Side-chain replacements at a nanobody interface

The target is the Secretin/TonB short N-terminal domain-containing protein from Sphingomonas sp. Leaf231.

Target sequence: MLHSAIWPIIAATWLMGAAPLSSRDAAAQIWQFDIPQQGAAGGIAAFSRQAMTVQLLAARDAVQGRRTNRLHGGYSVEAGLTKLLRGSGLRWLRTGPTTYSVVSVDKDHRQ

Starting nanobody, numbered sequentially along the chain: QVQLVESGGGLVQAGGSLRLSCAASGSISSILKMGWYRQAPGKERELVAAINTDGSRTYYADSVKGRFTISRDNAKNTVYLQMNSLKPEDTAVYYCAAYENFPFGTYWGQGTQVTVSS

Folding the sequences together gives this model.
């Protein structure tokens, strides 16, 4: 039946953030993400579409053959990128005020 | 190889309205989001509004919330900025931008002047 899953809704959809599910500071803007686990090019593109104020850059050969994690919930850009890329063989660098590059962690990324 | 063509700028009295248009053409399949930036003389270019190309999300700078509306015509690859309740501080050159993730950066339009007289 439907009833048990429904009623975490009120709280659960926002609970991993602080109030109103998270405290919103201008310097630590929180974005809501809903990104399935997928090939890294798609995951990074989805991240860029959802974090509206940032630009992500990545070399095609760095992301080829890699996968990014599911990301669901409210995160700052840096926290969200960290979770998206964990275990993927990729890492992020801040390269400008609103710009991030995604690069390989100095390892053979062929799988 | 994305071209952005802006239109709709001009001179308007405070409290008035303008609608900016930005038509995208060329290799547009990789564009992830589009938006409007503005730059007043002596100031840094700032993001005013943005919309992602799947239409699921918009963004507005605090200074324009409730006054400006960004929208997209998917069939025409055109983004609009409806600007209502204009103020003299909205005076700037407005630039359309399109952002793609691979392998290119941001594409910019030529800019269109918006002047709000009090």

All structures here, and every gain, loss or tie in affinity, are computed estimates rather than measurements.

1. The K33T+T58F+F102I candidate is predicted to bind far less tightly than the starting design, which remains the parent sequence. No reliable binding geometry emerges. In the parent, CDR1 Lys33 hydrogen-bonds to target Ser48, Ala51 and Val54, largely through backbone, and CDR3 Phe102 covers a patch including target Ala41 and Val63. Threonine probably lacks the lysine's reach, though any of the three replacements could contribute.

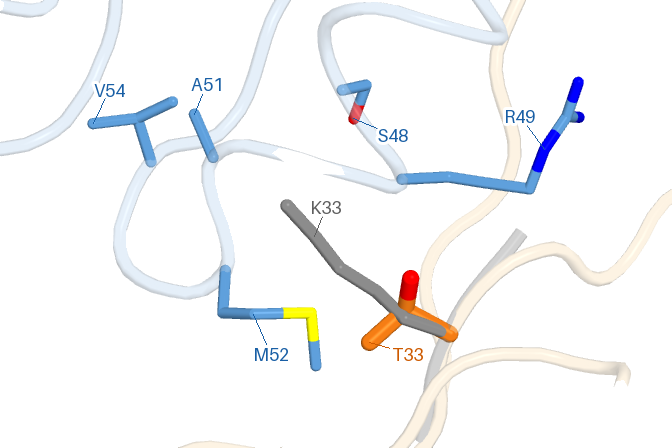
K33T on the parent's pose near target Ser48, Ala51 and Val54, with the old side chain gray, the new one orange and target residues blue. Dashes in these pictures mark polar contacts in a single prediction; a bond that most other predictions lack is treated as absent in the text.

2. After D54N+G105L+T106A, predicted affinity is lower than the parent's. CDR2 Asp54 forms a salt bridge with target Arg49, which neutral asparagine cannot keep. The two CDR3 replacements give up only faint contacts, while binder Phe104 gains one with target Leu56. The missing charge pair is a plausible cause.

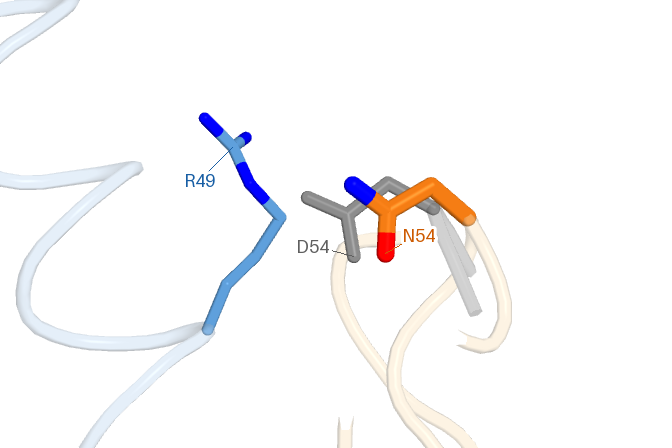
D54N beside target Arg49.

3. With R57D+Y99F+N101G, the binder shows approximate parity with the parent in predicted affinity, and the parent stays. CDR2 position 57 loses hydrogen bonds to the backbone of target Gln32 and Gln50, and CDR3 positions 99 and 101 let go of target Leu56. Binder Leu32 gains a backbone hydrogen bond to target Arg49. The lost contacts appear dispensable or compensated.

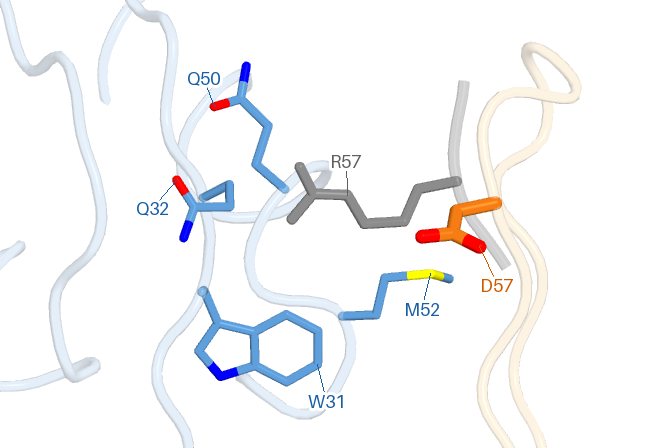
R57D with target Trp31, Gln32, Gln50 and Met52.

4. Introducing R57K+Y99I+F102L increases predicted affinity, and this candidate becomes the parent sequence. The binder shifts on the target. Its Lys57 keeps the hydrogen bond to target Gln50 and the contact with Met52, while its Ile99 only brushes the surface. Binder Leu102 covers less than phenylalanine did, but its backbone hydrogen-bonds to target Arg60. Binder Phe104 now lies against target Ala41, Ile44, Ala45, Leu57 and Ala58, with a backbone hydrogen bond to Ala58. This reseating of CDR3 may explain the gain, which belongs to the three replacements together.

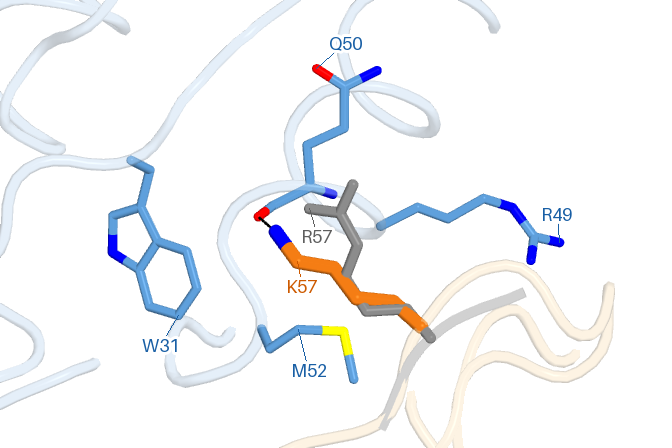
R57K in the new pose, with target Trp31, Arg49, Gln50 and Met52.

5. The computed reading of L102F+F104L+G105P is a loss in affinity relative to the parent. The binder moves again. Its Phe102 touches more of the target, but its Leu104 slides toward target Ser48 and Leu56 and lacks the hydrogen bond to Ala58. Proline may also constrain the loop. Binder Asn52 loses its hold on target Arg49, so the disturbance reaches CDR2.

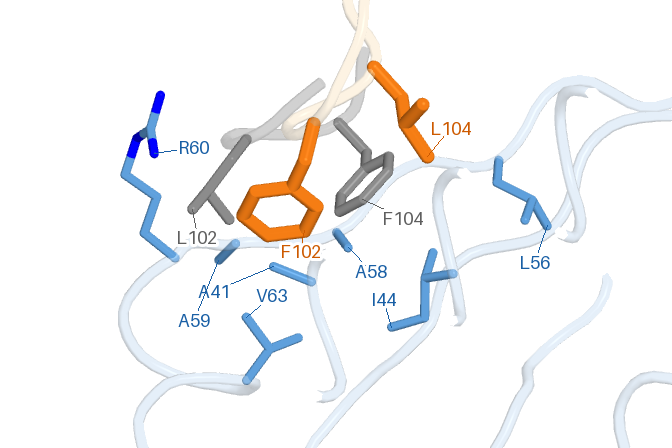
F104L and L102F among target Ala41, Ile44, Leu56, Ala58, Arg60 and Val63.

6. The D54N+Y59E+P103S candidate is predicted to form a far weaker complex than the parent, and the model cannot place it with confidence. Besides removing the charge that pairs with target Arg49, it replaces CDR2 Tyr59, whose ring rests against target Trp31, Met52 and Thr53. Glutamate is probably a poor partner for that largely nonpolar surface. Binder Pro103 makes little contact but may help shape CDR3.

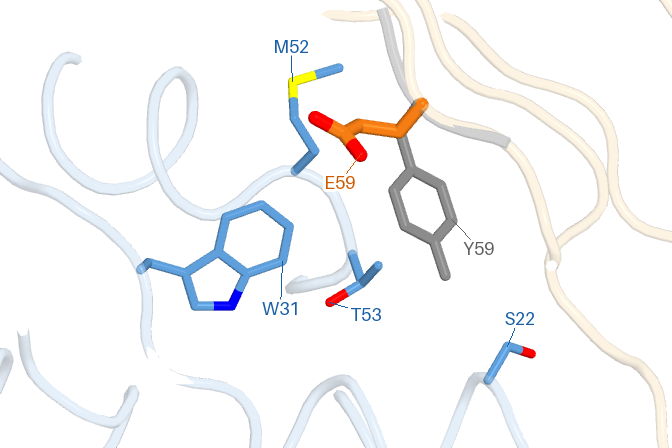
Y59E on the parent's pose, near target Trp31, Met52 and Thr53.

7. After K57S+I99F+L102F, predicted affinity is far lower than the parent's. Short Ser57 loses the hydrogen bond to target Gln50. Both new phenylalanines make contacts, but the pose shifts: binder Phe104 leaves target Ala41 and Ile44, which binder Phe102 now touches, and binder Tyr59 leaves target Trp31. The rings at 102 and 104 may compete for one patch.

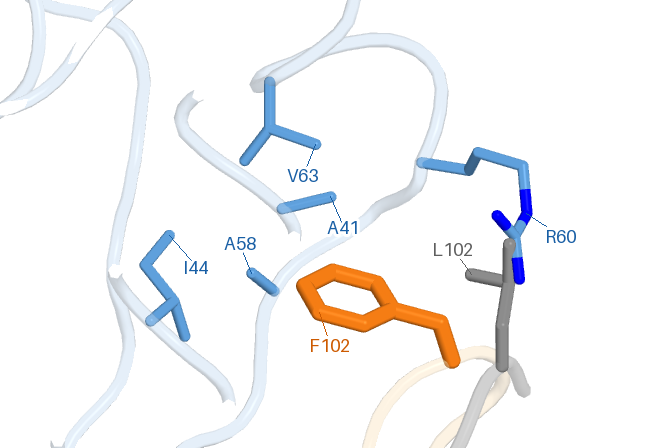
L102F in the new pose, with target Ala41, Ile44, Ala58, Arg60 and Val63.

8. With M34V, the binder shows a predicted loss in affinity relative to the parent. Neither side chain at this CDR1 position holds a steady contact with the target, so contacts do not explain the result. This position usually faces the nanobody core, and a shorter, branched residue might alter the support for neighboring Lys33.

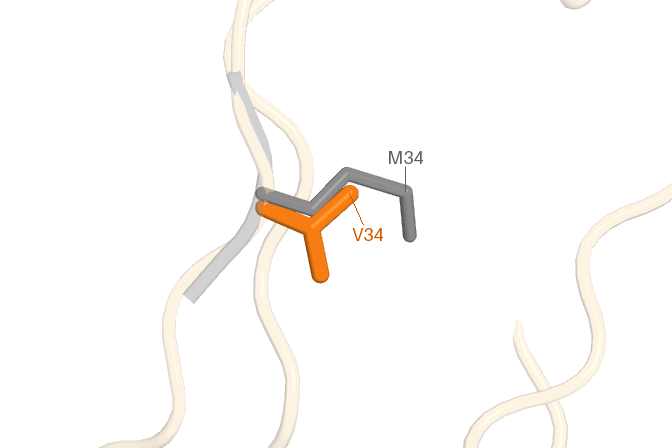
M34V, with no target residue close enough to draw.

9. Introducing N101G increases predicted affinity, and the replacement is carried into the parent sequence. CDR3 Asn101 only grazes target Ala41 and Ala45, and glycine makes no lasting contact. Its backbone freedom may help the loop settle. The same replacement was part of the tie in candidate 3, so its benefit may depend on context.

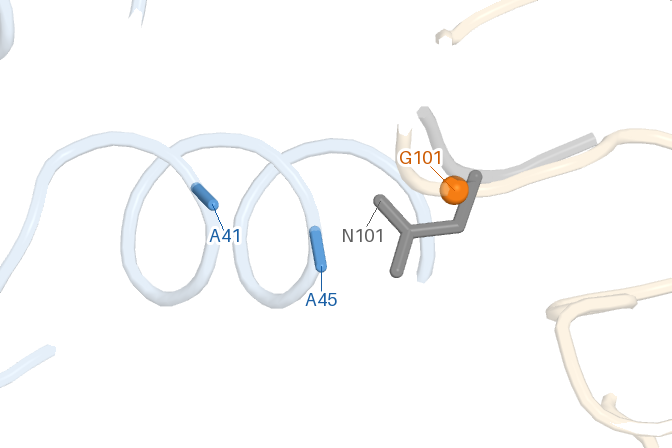
N101G near target Ala41 and Ala45.

10. The computed reading of K33I+A50V+F104Y is a large loss in affinity against the new parent, with no dependable pose. Isoleucine cannot donate the side-chain hydrogen bonds of binder Lys33, which by now also reach the backbone of target Met52. Tyrosine brings a hydroxyl to the nonpolar site of binder Phe104, and valine adds bulk in CDR2 near target Met52. Their effects cannot be separated.

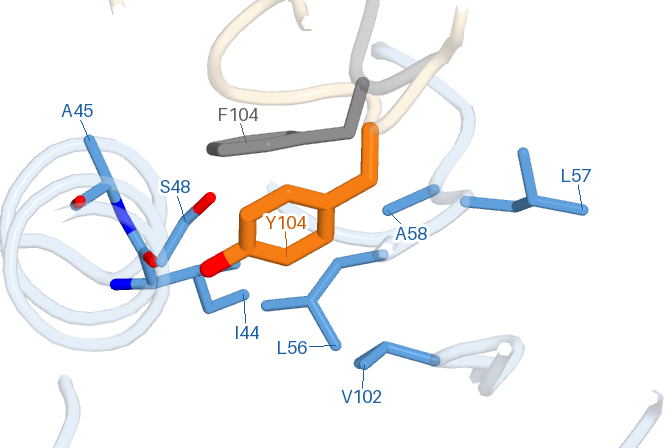
F104Y on the parent's pose, near target Ile44, Ala45, Leu56, Leu57 and Ala58.

11. The N52R+Y59H+F104W candidate is predicted to bind far less tightly than the parent, and its placement is again uncertain. CDR2 Asn52 normally hydrogen-bonds to the backbone of target Arg49 and touches Met52, and arginine is much longer and charged. Histidine offers a smaller, more polar ring than binder Tyr59, while tryptophan may be too large for the site of binder Phe104.

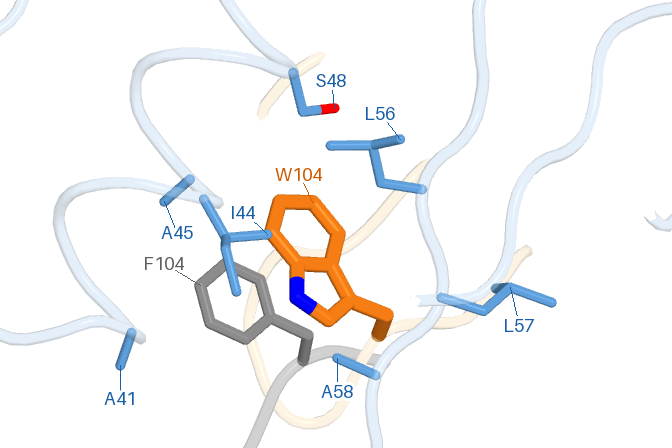
F104W among target Ala41, Ile44, Ala45, Leu57 and Ala58.

12. After E100S, predicted affinity is about the same, and the parent is retained. Neither side chain at this CDR3 position engages the target steadily. Elsewhere, binder Tyr37 gains a hydrogen bond to target Gln55, while the salt bridge to target Arg49 and contacts with Arg49 and Trp31 lapse. These changes may offset one another.

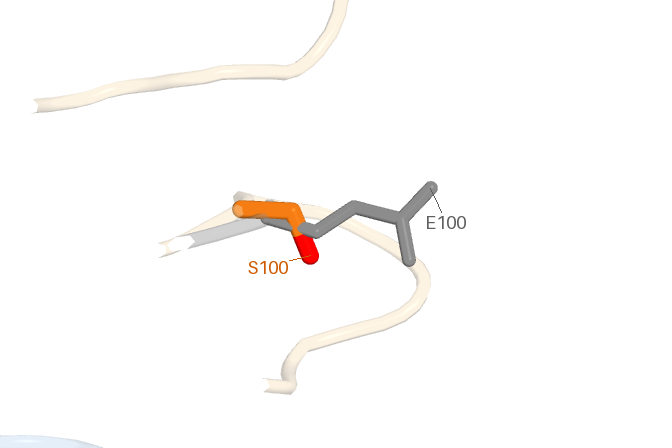
E100S, with no target residue within drawing range.

13. With L32F+T58Y+F104L, the binder shows a large predicted loss in affinity relative to the parent. In CDR1, Phe32 trades target Ala45 for Ser48, while CDR2 Tyr58 still only skims target Met52. Binder Leu104 keeps the backbone hydrogen bond to target Ala58 but no longer covers Ala41, Ala45 or Leu57. As in candidate 5, leucine seems to fill this site less well than phenylalanine.

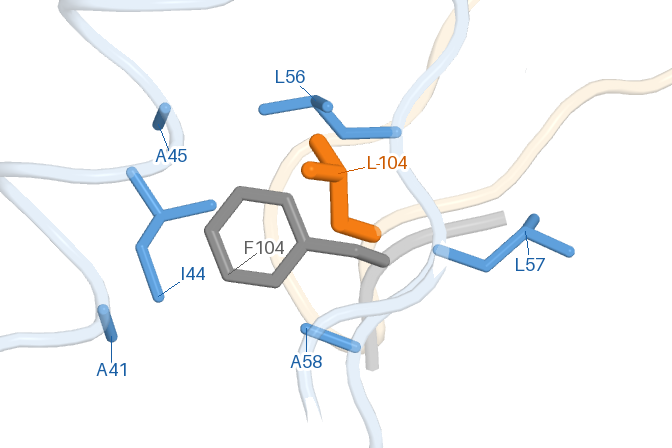
F104L with target Ala41, Ile44, Ala45, Leu56, Leu57 and Ala58.

14. Introducing F104G decreases predicted affinity sharply relative to the parent. This candidate isolates the ring. Glycine keeps only glancing contact with target Leu56 and Leu57, and the hydrogen bond to Ala58 disappears. Despite some new contacts elsewhere, binder Lys33 loses part of its network and the salt bridge to target Arg49 breaks. Phe104 thus appears to anchor the wider interface.

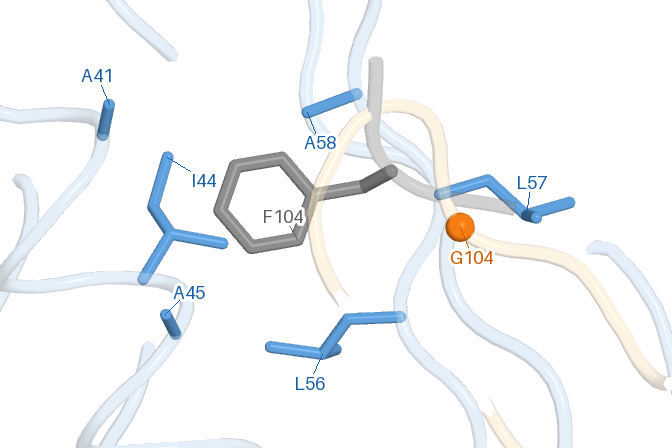
F104G facing target Ala41, Ile44, Ala45, Leu56, Leu57 and Ala58.

15. The computed reading of N52R alone is a large loss in affinity against the parent. Arginine keeps the asparagine's contacts with target Arg49 and Met52, but its neighbors suffer: binder Asp54 loses its salt bridge, and binder Lys57 its hydrogen bond to target Gln50. In this sequence, the added positive charge may disturb the pairing with target Arg49.

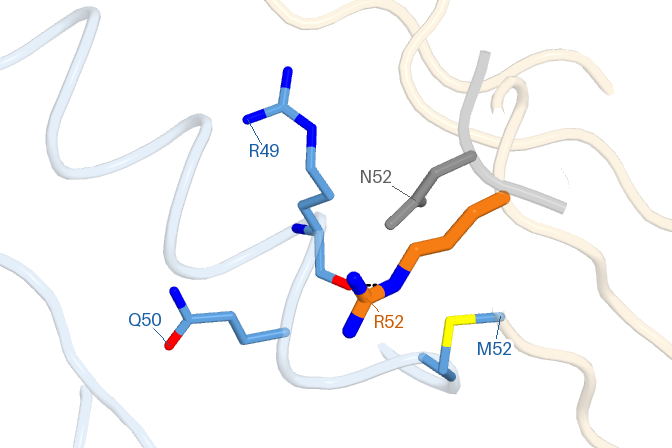
N52R beside target Arg49, Gln50 and Met52.

16. The K57S+I99F+L102F candidate, now built on the parent carrying Gly101, is predicted to bind less tightly than that parent. Binder Ser57 again lacks the hydrogen bond to target Gln50, and binder Phe102 adds nonpolar contact but gives up the backbone bond to target Arg60. Target Gln55 meets binder Phe99 and hydrogen-bonds to binder Tyr37 instead of Thr106. As in candidate 7, the added rings apparently fail to repay the losses.

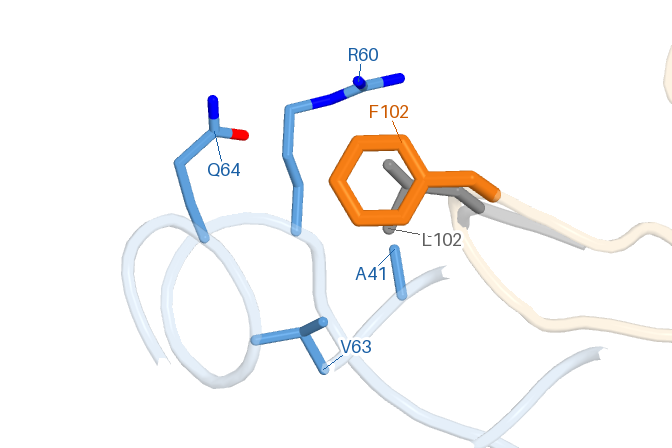
L102F near target Ala41, Arg60, Val63 and Gln64.

17. After N52R+G55D+E100S, predicted affinity is higher, and this candidate becomes the parent sequence. Binder Arg52 makes the same contacts as in candidate 15, and the hydrogen bond to target Gln50 is again lost, but the salt bridge from binder Asp54 survives. Neither Asp55 nor Ser100 of the binder touches the target steadily. Since N52R alone is strongly unfavorable and E100S alone neutral, Asp55 may balance the arginine's charge within CDR2, although G55D is never tested alone.

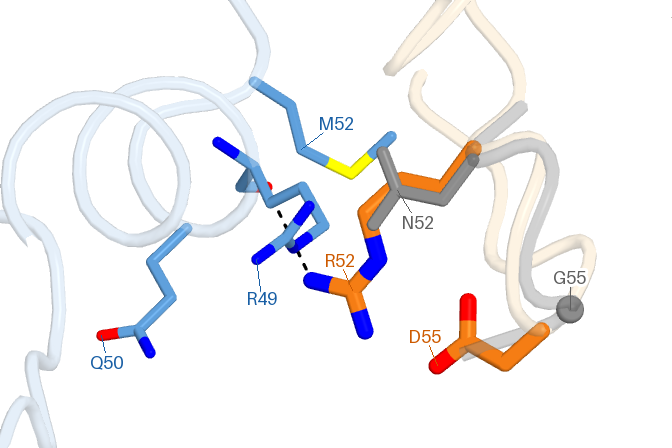
N52R and G55D with target Arg49, Gln50 and Met52.

18. With K33R+D54R+K57I, the binder shows a large predicted loss in affinity relative to the parent, and no trustworthy pose is found. Binder Arg54 would face target Arg49, turning attraction into likely repulsion. Arginine at 33 keeps the charge but may not fit the backbone oxygens that surround the lysine. Isoleucine replaces binder Lys57, which by now only leans on target Met52.

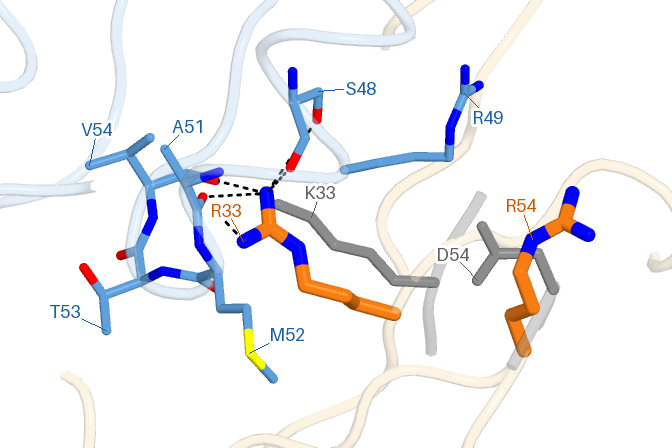
K33R and D54R on the parent's pose, near target Ser48, Arg49, Ala51, Met52 and Val54.

The best design overall is candidate 17, which carries N52R+G55D+R57K+Y99I+E100S+N101G+F102L. It has a confidently modelled interface and is predicted to bind far more tightly than the starting nanobody.

Final sequence: QVQLVESGGGLVQAGGSLRLSCAASGSISSILKMGWYRQAPGKERELVAAIRTDDSKTYYADSVKGRFTISRDNAKNTVYLQMNSLKPEDTAVYYCAAISGLPFGTYWGQGTQVTVSS

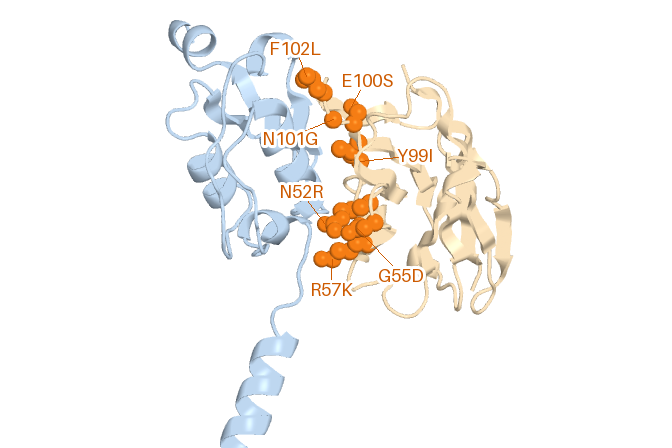
The final complex, with the target pale blue, the binder pale orange and side chains that differ from the start as orange spheres.

For this target, the predictions favor phenylalanine at binder position 104, covering the nonpolar patch where the target's helical Ala41, Ile44 and Ala45 meet strand residues Leu57 and Ala58. They favor leucine at 102 and glycine at 101 alongside it. They also favor keeping binder Lys33 to hydrogen-bond with the backbone between target Ser48 and Val54, Asp54 to pair with target Arg49, and Tyr59 against target Trp31, Met52 and Thr53, although these three are only ever replaced in combinations. Binder Arg52 is favored only together with Asp55 and Ser100. The changes to avoid are removing the ring at 104, shortening Met34 to valine and, on less direct evidence, any other substitution at 104, a second ring at 102, or losing the negative charge opposite target Arg49.